# Designing a minibinder against an IsaB family protein

The target is an immunodominant staphylococcal antigen IsaB family protein from Staphylococcus agnetis, possibly a single domain of it. The site is a face of strands bordered by loops, which a 79-residue minibinder meets with its first and third helices.

Target sequence: MHKFTAVFLLNSVLLGYFTEDRVKANEVSSTYLENKLESEKMYNFVGNASKKATFIINKEFIDSLDNGKLRFNGYIIKQNTNSDVEYKKVFDSQVIAISNNKAKSISFYINDELVSLSDVKKVYNKDKLKHIPYTNEDARYPEDGAYIYKGDKIYLQFEVSNNYLTFVTLGSPETE

Starting binder: MSEETEEALEEILVDALLFFFELKSRYKKQGRPKEESRRVFREYVERTVAEVRENFDLPPERMERFERHLQVLLSAQMR

All structures and outcomes here come from computer prediction, and none is measured. A script chooses the mutations, and each trial modifies the best design so far and is compared with it.

## Helix 1 along the strands

The binder's Glu22 only grazes target Tyr87. In the model, does E22Q tighten or loosen the complex? It tightens it, and the mutation is kept. Gln22 rests against Tyr87, perhaps because a neutral amide suits the ring better than a charge does.

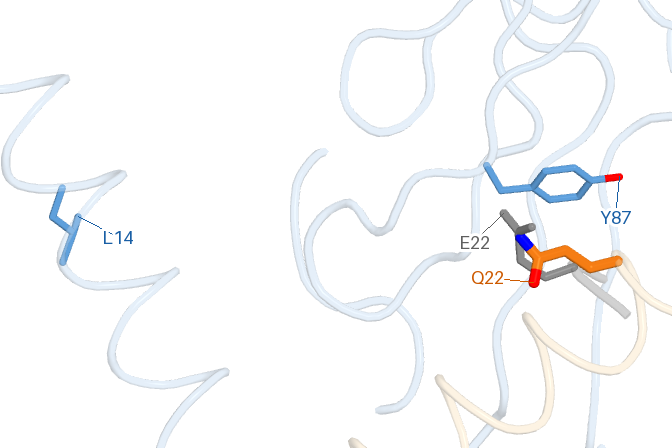
E22Q beside target Leu14 and Tyr87, with the old side chain gray, the new one orange and target residues blue. Here and below, any dashes link polar atoms that lie close in one sampled model; the text follows the consensus of the predictions, so the two can differ.

Binder Glu10 forms a salt bridge with target Lys51, while binder Leu17 lies on the target's Gln94, Ser107, Tyr109 and Phe167. Might E10V + L17M be expected to bind more poorly? No, it should bind better, and both mutations carry forward. The binder shifts, Val10 gives up the bridge, and Met17 also reaches target Phe108. Flexible methionine may fit this surface better, though neither mutation is tested alone.

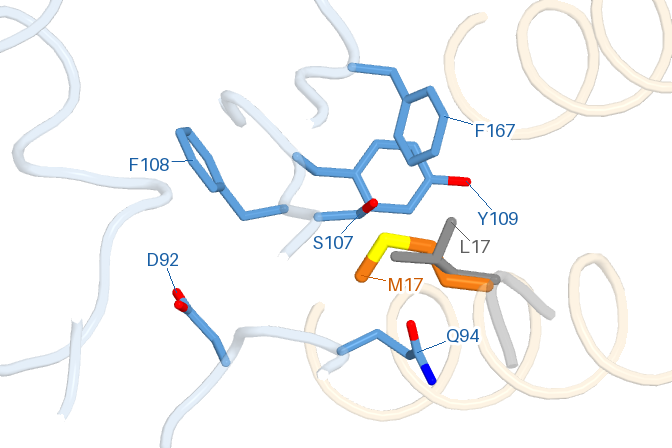
L17M with target Asp92, Gln94, Ser107, Phe108, Tyr109 and Phe167.

## Helix 3 near Phe167 and Asp112

Binder Leu73 sits against target Tyr109 and Phe167. Is L73F predicted to be at least as good as the best design so far? Yes, it roughly matches it, but Leu73 stays. Phenylalanine meets the same rings, and gains elsewhere may be offset by contacts that the binder's Met17 and Phe21 lose.

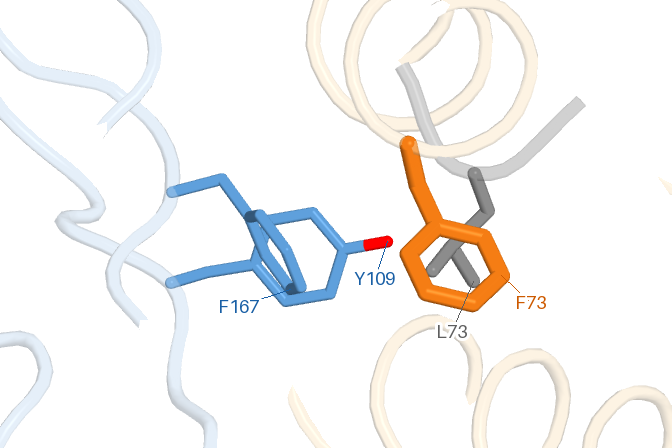
L73F with target Tyr109 and Phe167, the old binder overlaid on the new pose.

Binder Arg65 hydrogen-bonds to the backbone of target Asn111 and pairs with target Asp112. Is R65E a poorer binder in the prediction? Yes, and it is dropped. Both links disappear, and a negative side chain is probably unwelcome beside Asp112.

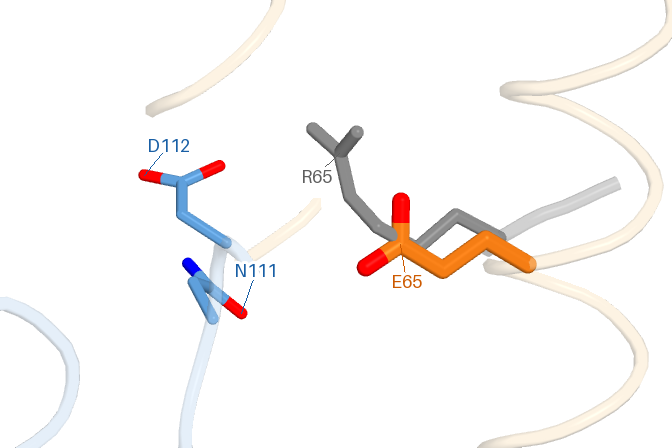
R65E with target Asn111 and Asp112.

## The Lys89 strand and the surrounding loops

Binder Val14 leans on target Lys89 and Asp92. Does V14G impair predicted binding? No, it improves it, and Gly14 is kept. Glycine makes little contact itself, but the binder's Glu11 gains a backbone hydrogen bond to Lys89 and its Val10 meets target Tyr109. Removing the side chain may let the helix settle closer, although binder Phe21 loses some contacts.

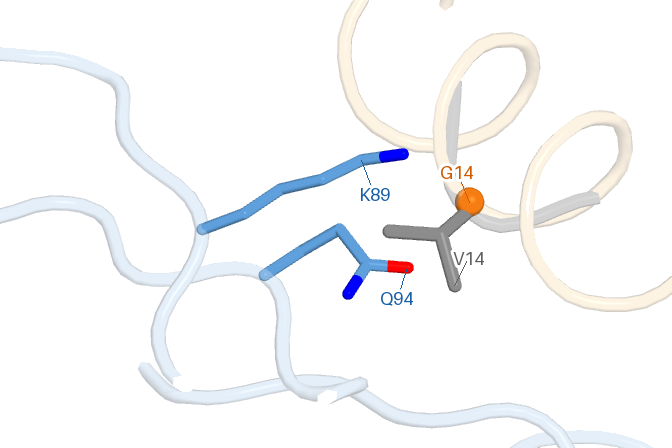
V14G with target Lys89 and Gln94, the old binder overlaid on the new pose.

Binder Glu6 hydrogen-bonds to target Asn111, and binder Lys28 bridges to target Glu174. Does E6M + K28E tighten or loosen the modelled complex? It loosens it greatly and is discarded. Met6 cannot keep the hydrogen bond, and Glu28 puts like charges together. Either could be responsible.

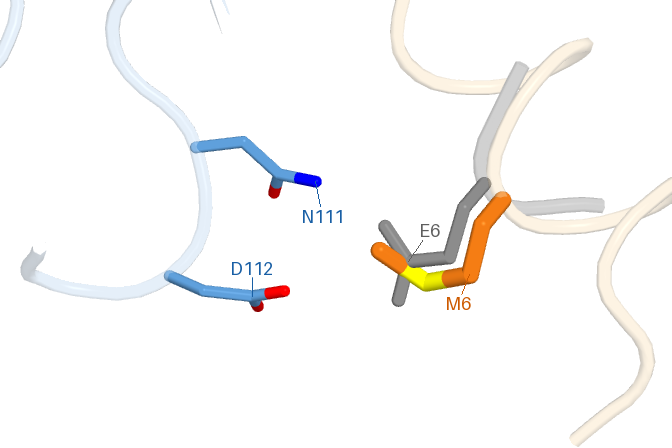
E6M with target Asn111 and Asp112.

By now binder Arg65 only brushes target Asn111 and Asp112, while binder Gln71 hydrogen-bonds to target Asp138. Should we expect poorer binding from R65K + Q71K? No, better binding is expected, and both are kept. Neither lysine makes much contact, but the binder's Ser25, Arg68 and Ser75 gain links to the target's Tyr87, Asn162 and Asn136, respectively. The benefit may be indirect and cannot be assigned to either mutation.

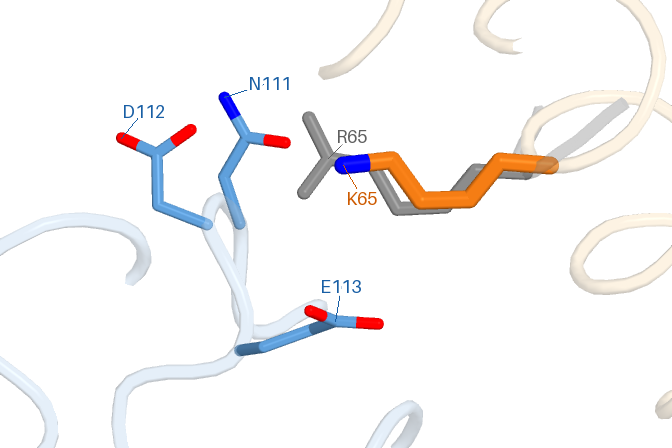
R65K with target Asn111, Asp112 and Glu113.

Binder Glu6 bonds to target Asn111 close to target Asp112, and binder Arg79 rests on target Ile132. Does E6P + R79E at least equal the best design so far in the model? No, it falls far short and is set aside. The binder shifts, Pro6 has no lasting contact, and Glu79 leaves Ile132. Proline may disturb the helix, but the charge reversal could matter as much.

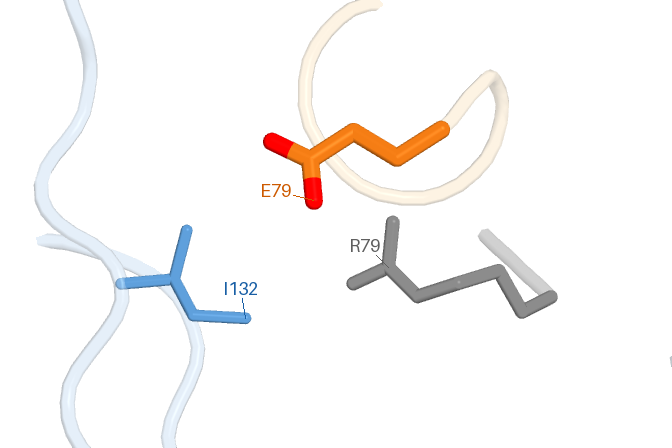
R79E with target Ile132, the old binder overlaid on the new pose.

## Helix 2 and the edge of the site

Val52, in the binder's second helix, makes no lasting contact with the target. Is V52K predicted to be a poorer binder? Yes, much poorer, so Val52 stays. The variant cannot be placed reliably on the target, so contacts offer no explanation. Possibly valine supports the binder's own fold and a charge disrupts it.

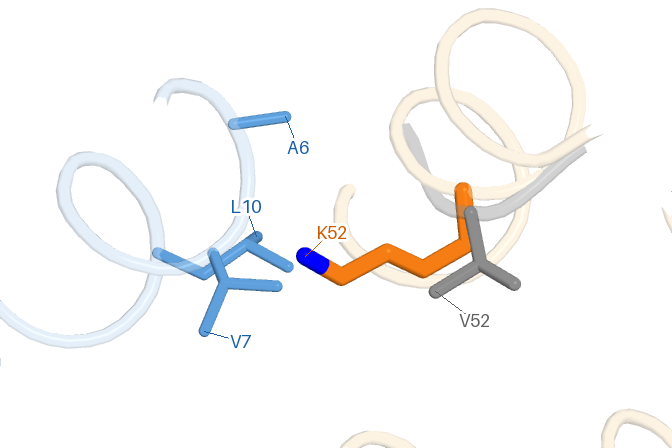
V52K overlaid on the earlier design's pose, with target Ala6, Val7 and Leu10.

Binder Ser75 touches target Tyr134 and hydrogen-bonds to target Asn136 and Asp138. Does S75A impair binding in the model? No, binding is left about intact, though Ser75 is retained. Alanine keeps only the Tyr134 contact, suggesting that these hydrogen bonds add little, perhaps because water can replace them.

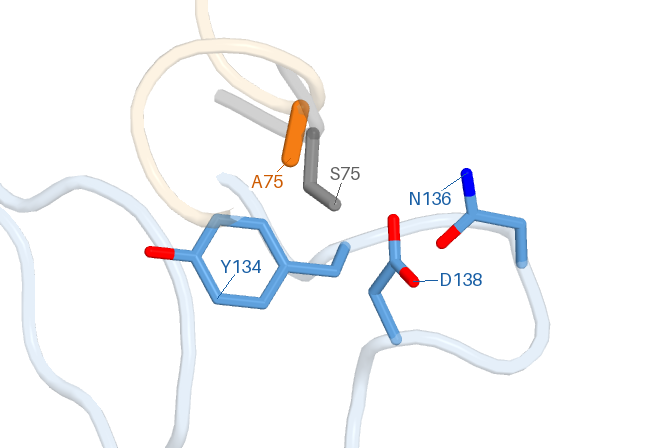
S75A with target Tyr134, Asn136 and Asp138.

Neither Met1 nor Thr48 of the binder steadily touches the target. Does M1V + T48V tighten or loosen the computed complex? Neither; it fares about the same and is not adopted. The pose moves and binder Ser75 loses its hydrogen bond to target Asp138, but both valines stay clear of the interface, which probably explains the tolerance.

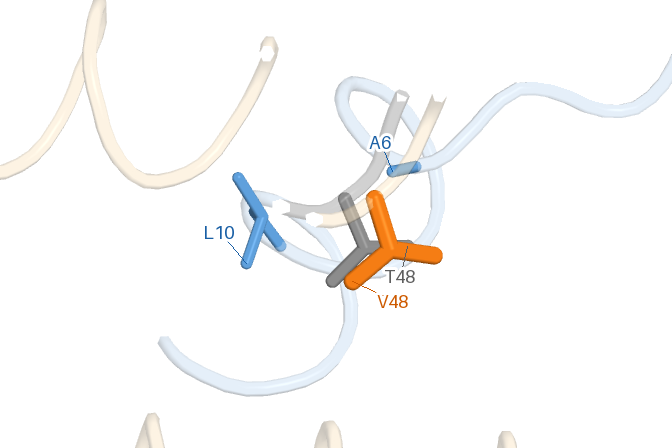
T48V with target Ala6 and Leu10.

## The central strands and the Arg140 loop

Binder Glu6 bonds to target Asn111, and binder Met17 spans the target's Gln94, Ser107, Phe108, Tyr109 and Phe167. Might E6H + M17F be expected to bind more poorly? Yes, far more poorly, and it is rejected. His6 preserves the hydrogen bond, while Phe17 loses Phe108 and Tyr109 as the binder shifts. The rigid ring may fit badly, though histidine could also contribute.

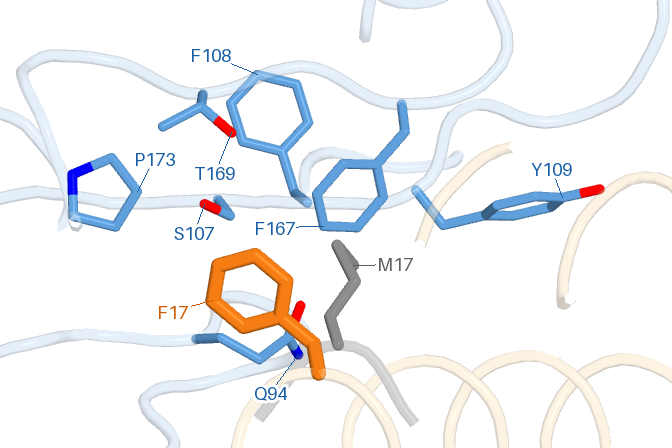
M17F with target Gln94, Ser107, Phe108, Tyr109, Phe167, Thr169 and Pro173.

Binder Arg68 lies against target Arg140, despite their like charges, touches target Asn162 and hydrogen-bonds to target Ser161. Binder Ala76 touches target Glu159. Does R68V + A76Q hold its own in the prediction? No, it falls well short and is dropped. No trustworthy arrangement emerges, so lost reach at position 68 and crowding at 76 are only guesses.

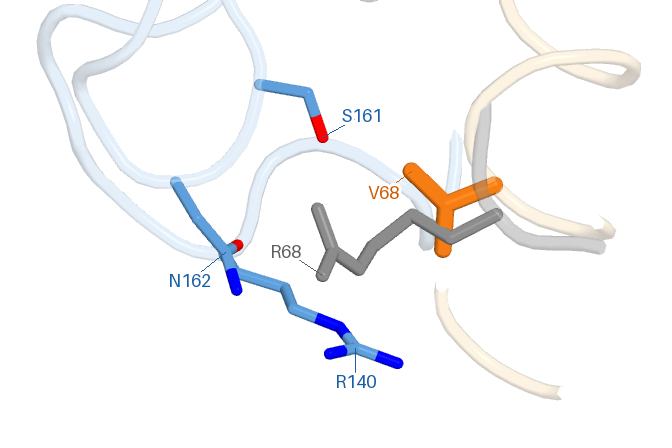
R68V overlaid on the earlier design's pose, with target Arg140, Ser161 and Asn162.

Binder Glu11 has a backbone hydrogen bond with target Lys89, while binder Glu51 has no steady target partner. Is E11K + E51D a poorer binder in the model? Yes, by a wide margin, and neither mutation is kept. The hydrogen bond goes, the binder moves, and its Met17 loses target Gln94 and Phe108. Lysine beside Lys89 is a plausible cause, although Asp51, still away from the target, could weaken its own helix.

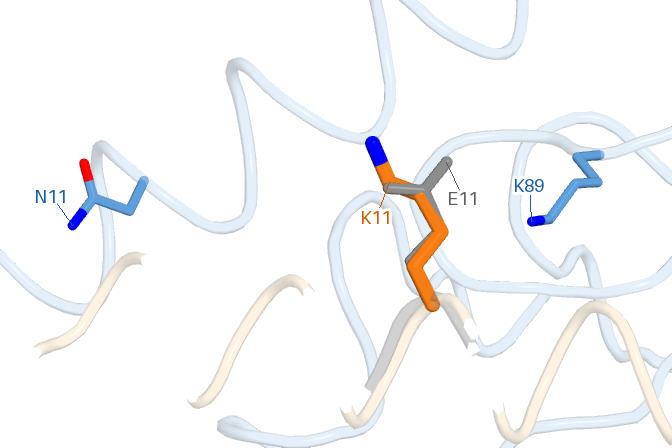
E11K with target Asn11 and Lys89.

Binder Met17 covers the central strands, and binder Glu64 forms a salt bridge with target Arg140. Does M17F + E64W impair predicted binding? Yes, severely, so it is discarded. In a shifted pose, Phe17 gains target Ile96 but again misses target Phe108 and Tyr109. Trp64 touches Arg140 without the charge pairing. Both losses may count.

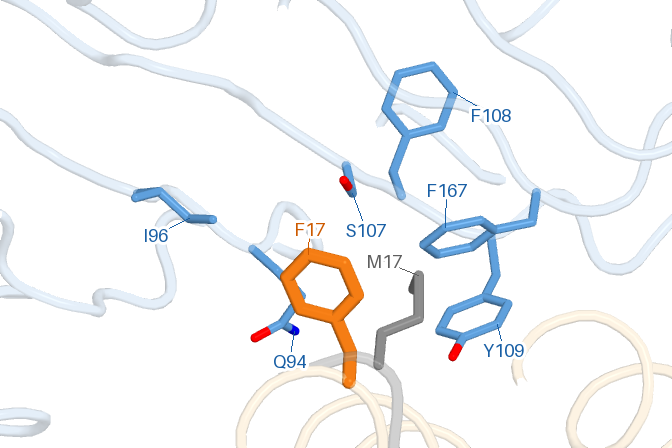
M17F with target Gln94, Ile96, Ser107, Phe108, Tyr109 and Phe167.

Binder Glu11 bonds to target Lys89, and binder Arg68 contacts target Arg140, Ser161 and Asn162. Does E11K + R68W tighten or loosen the modelled complex? It loosens it greatly and is not kept. Trp68 retains Arg140 and the Ser161 hydrogen bond but loses Asn162, while Lys11 sets its charge beside Lys89. Repulsion would fit both E11K results, though the mutation is never isolated.

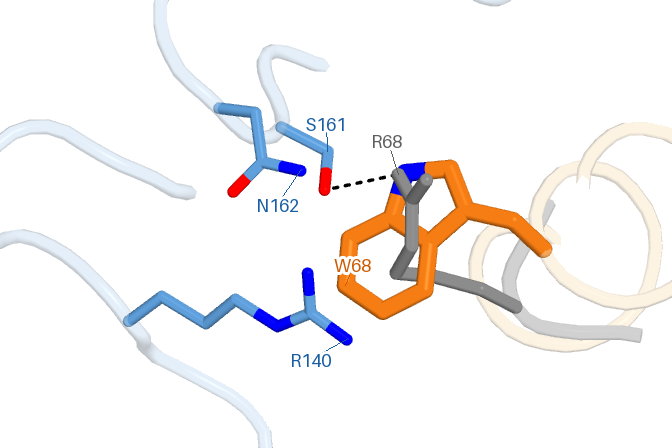
R68W with target Arg140, Ser161 and Asn162.

## The whole interface

The best design overall carries E10V + V14G + L17M + E22Q + R65K + Q71K. It is predicted to bind far better than the starting design, with a confidently modelled interface.

Final binder: MSEETEEALVEILGDAMLFFFQLKSRYKKQGRPKEESRRVFREYVERTVAEVRENFDLPPERMEKFERHLKVLLSAQMR

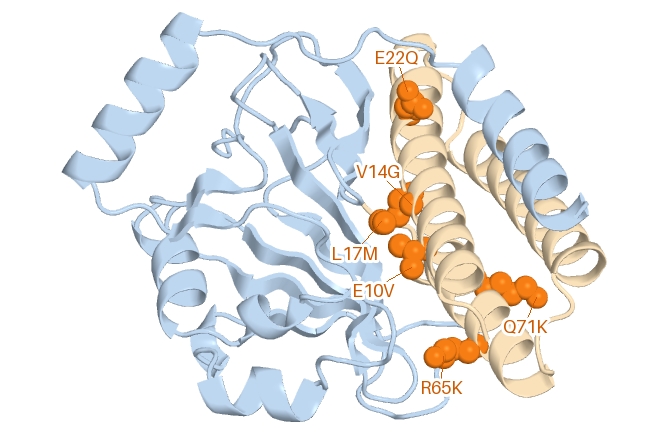
The final complex, with the target pale blue, the binder pale orange and side chains that differ from the start as orange spheres.

The predictions favor a hydrophobic center, with the binder's Val10, Leu13, Met17, Leu18, Phe21, Val72 and Leu73 covering the strands around target Tyr87, Gln94, Tyr109 and Phe167. Single mutations support glycine at binder position 14 and neutral glutamine at 22. Methionine at 17 and the lysines at 65 and 71 have support only as parts of pairs. Binder position 73 accepts leucine or phenylalanine, and 75 accepts serine or alanine.

Around the edge, the predictions favor keeping the binder's Glu6 by target Asn111, Glu11 by target Lys89, Lys28 by target Glu174 and Thr175, and Glu64 and Arg68 by target Arg140. They also favor leaving binder Ala76 and Arg79 alone, although all this evidence comes from paired mutations. They argue against glutamate at binder position 65 and lysine at 52 and, less directly, against phenylalanine at 17 and lysine at 11.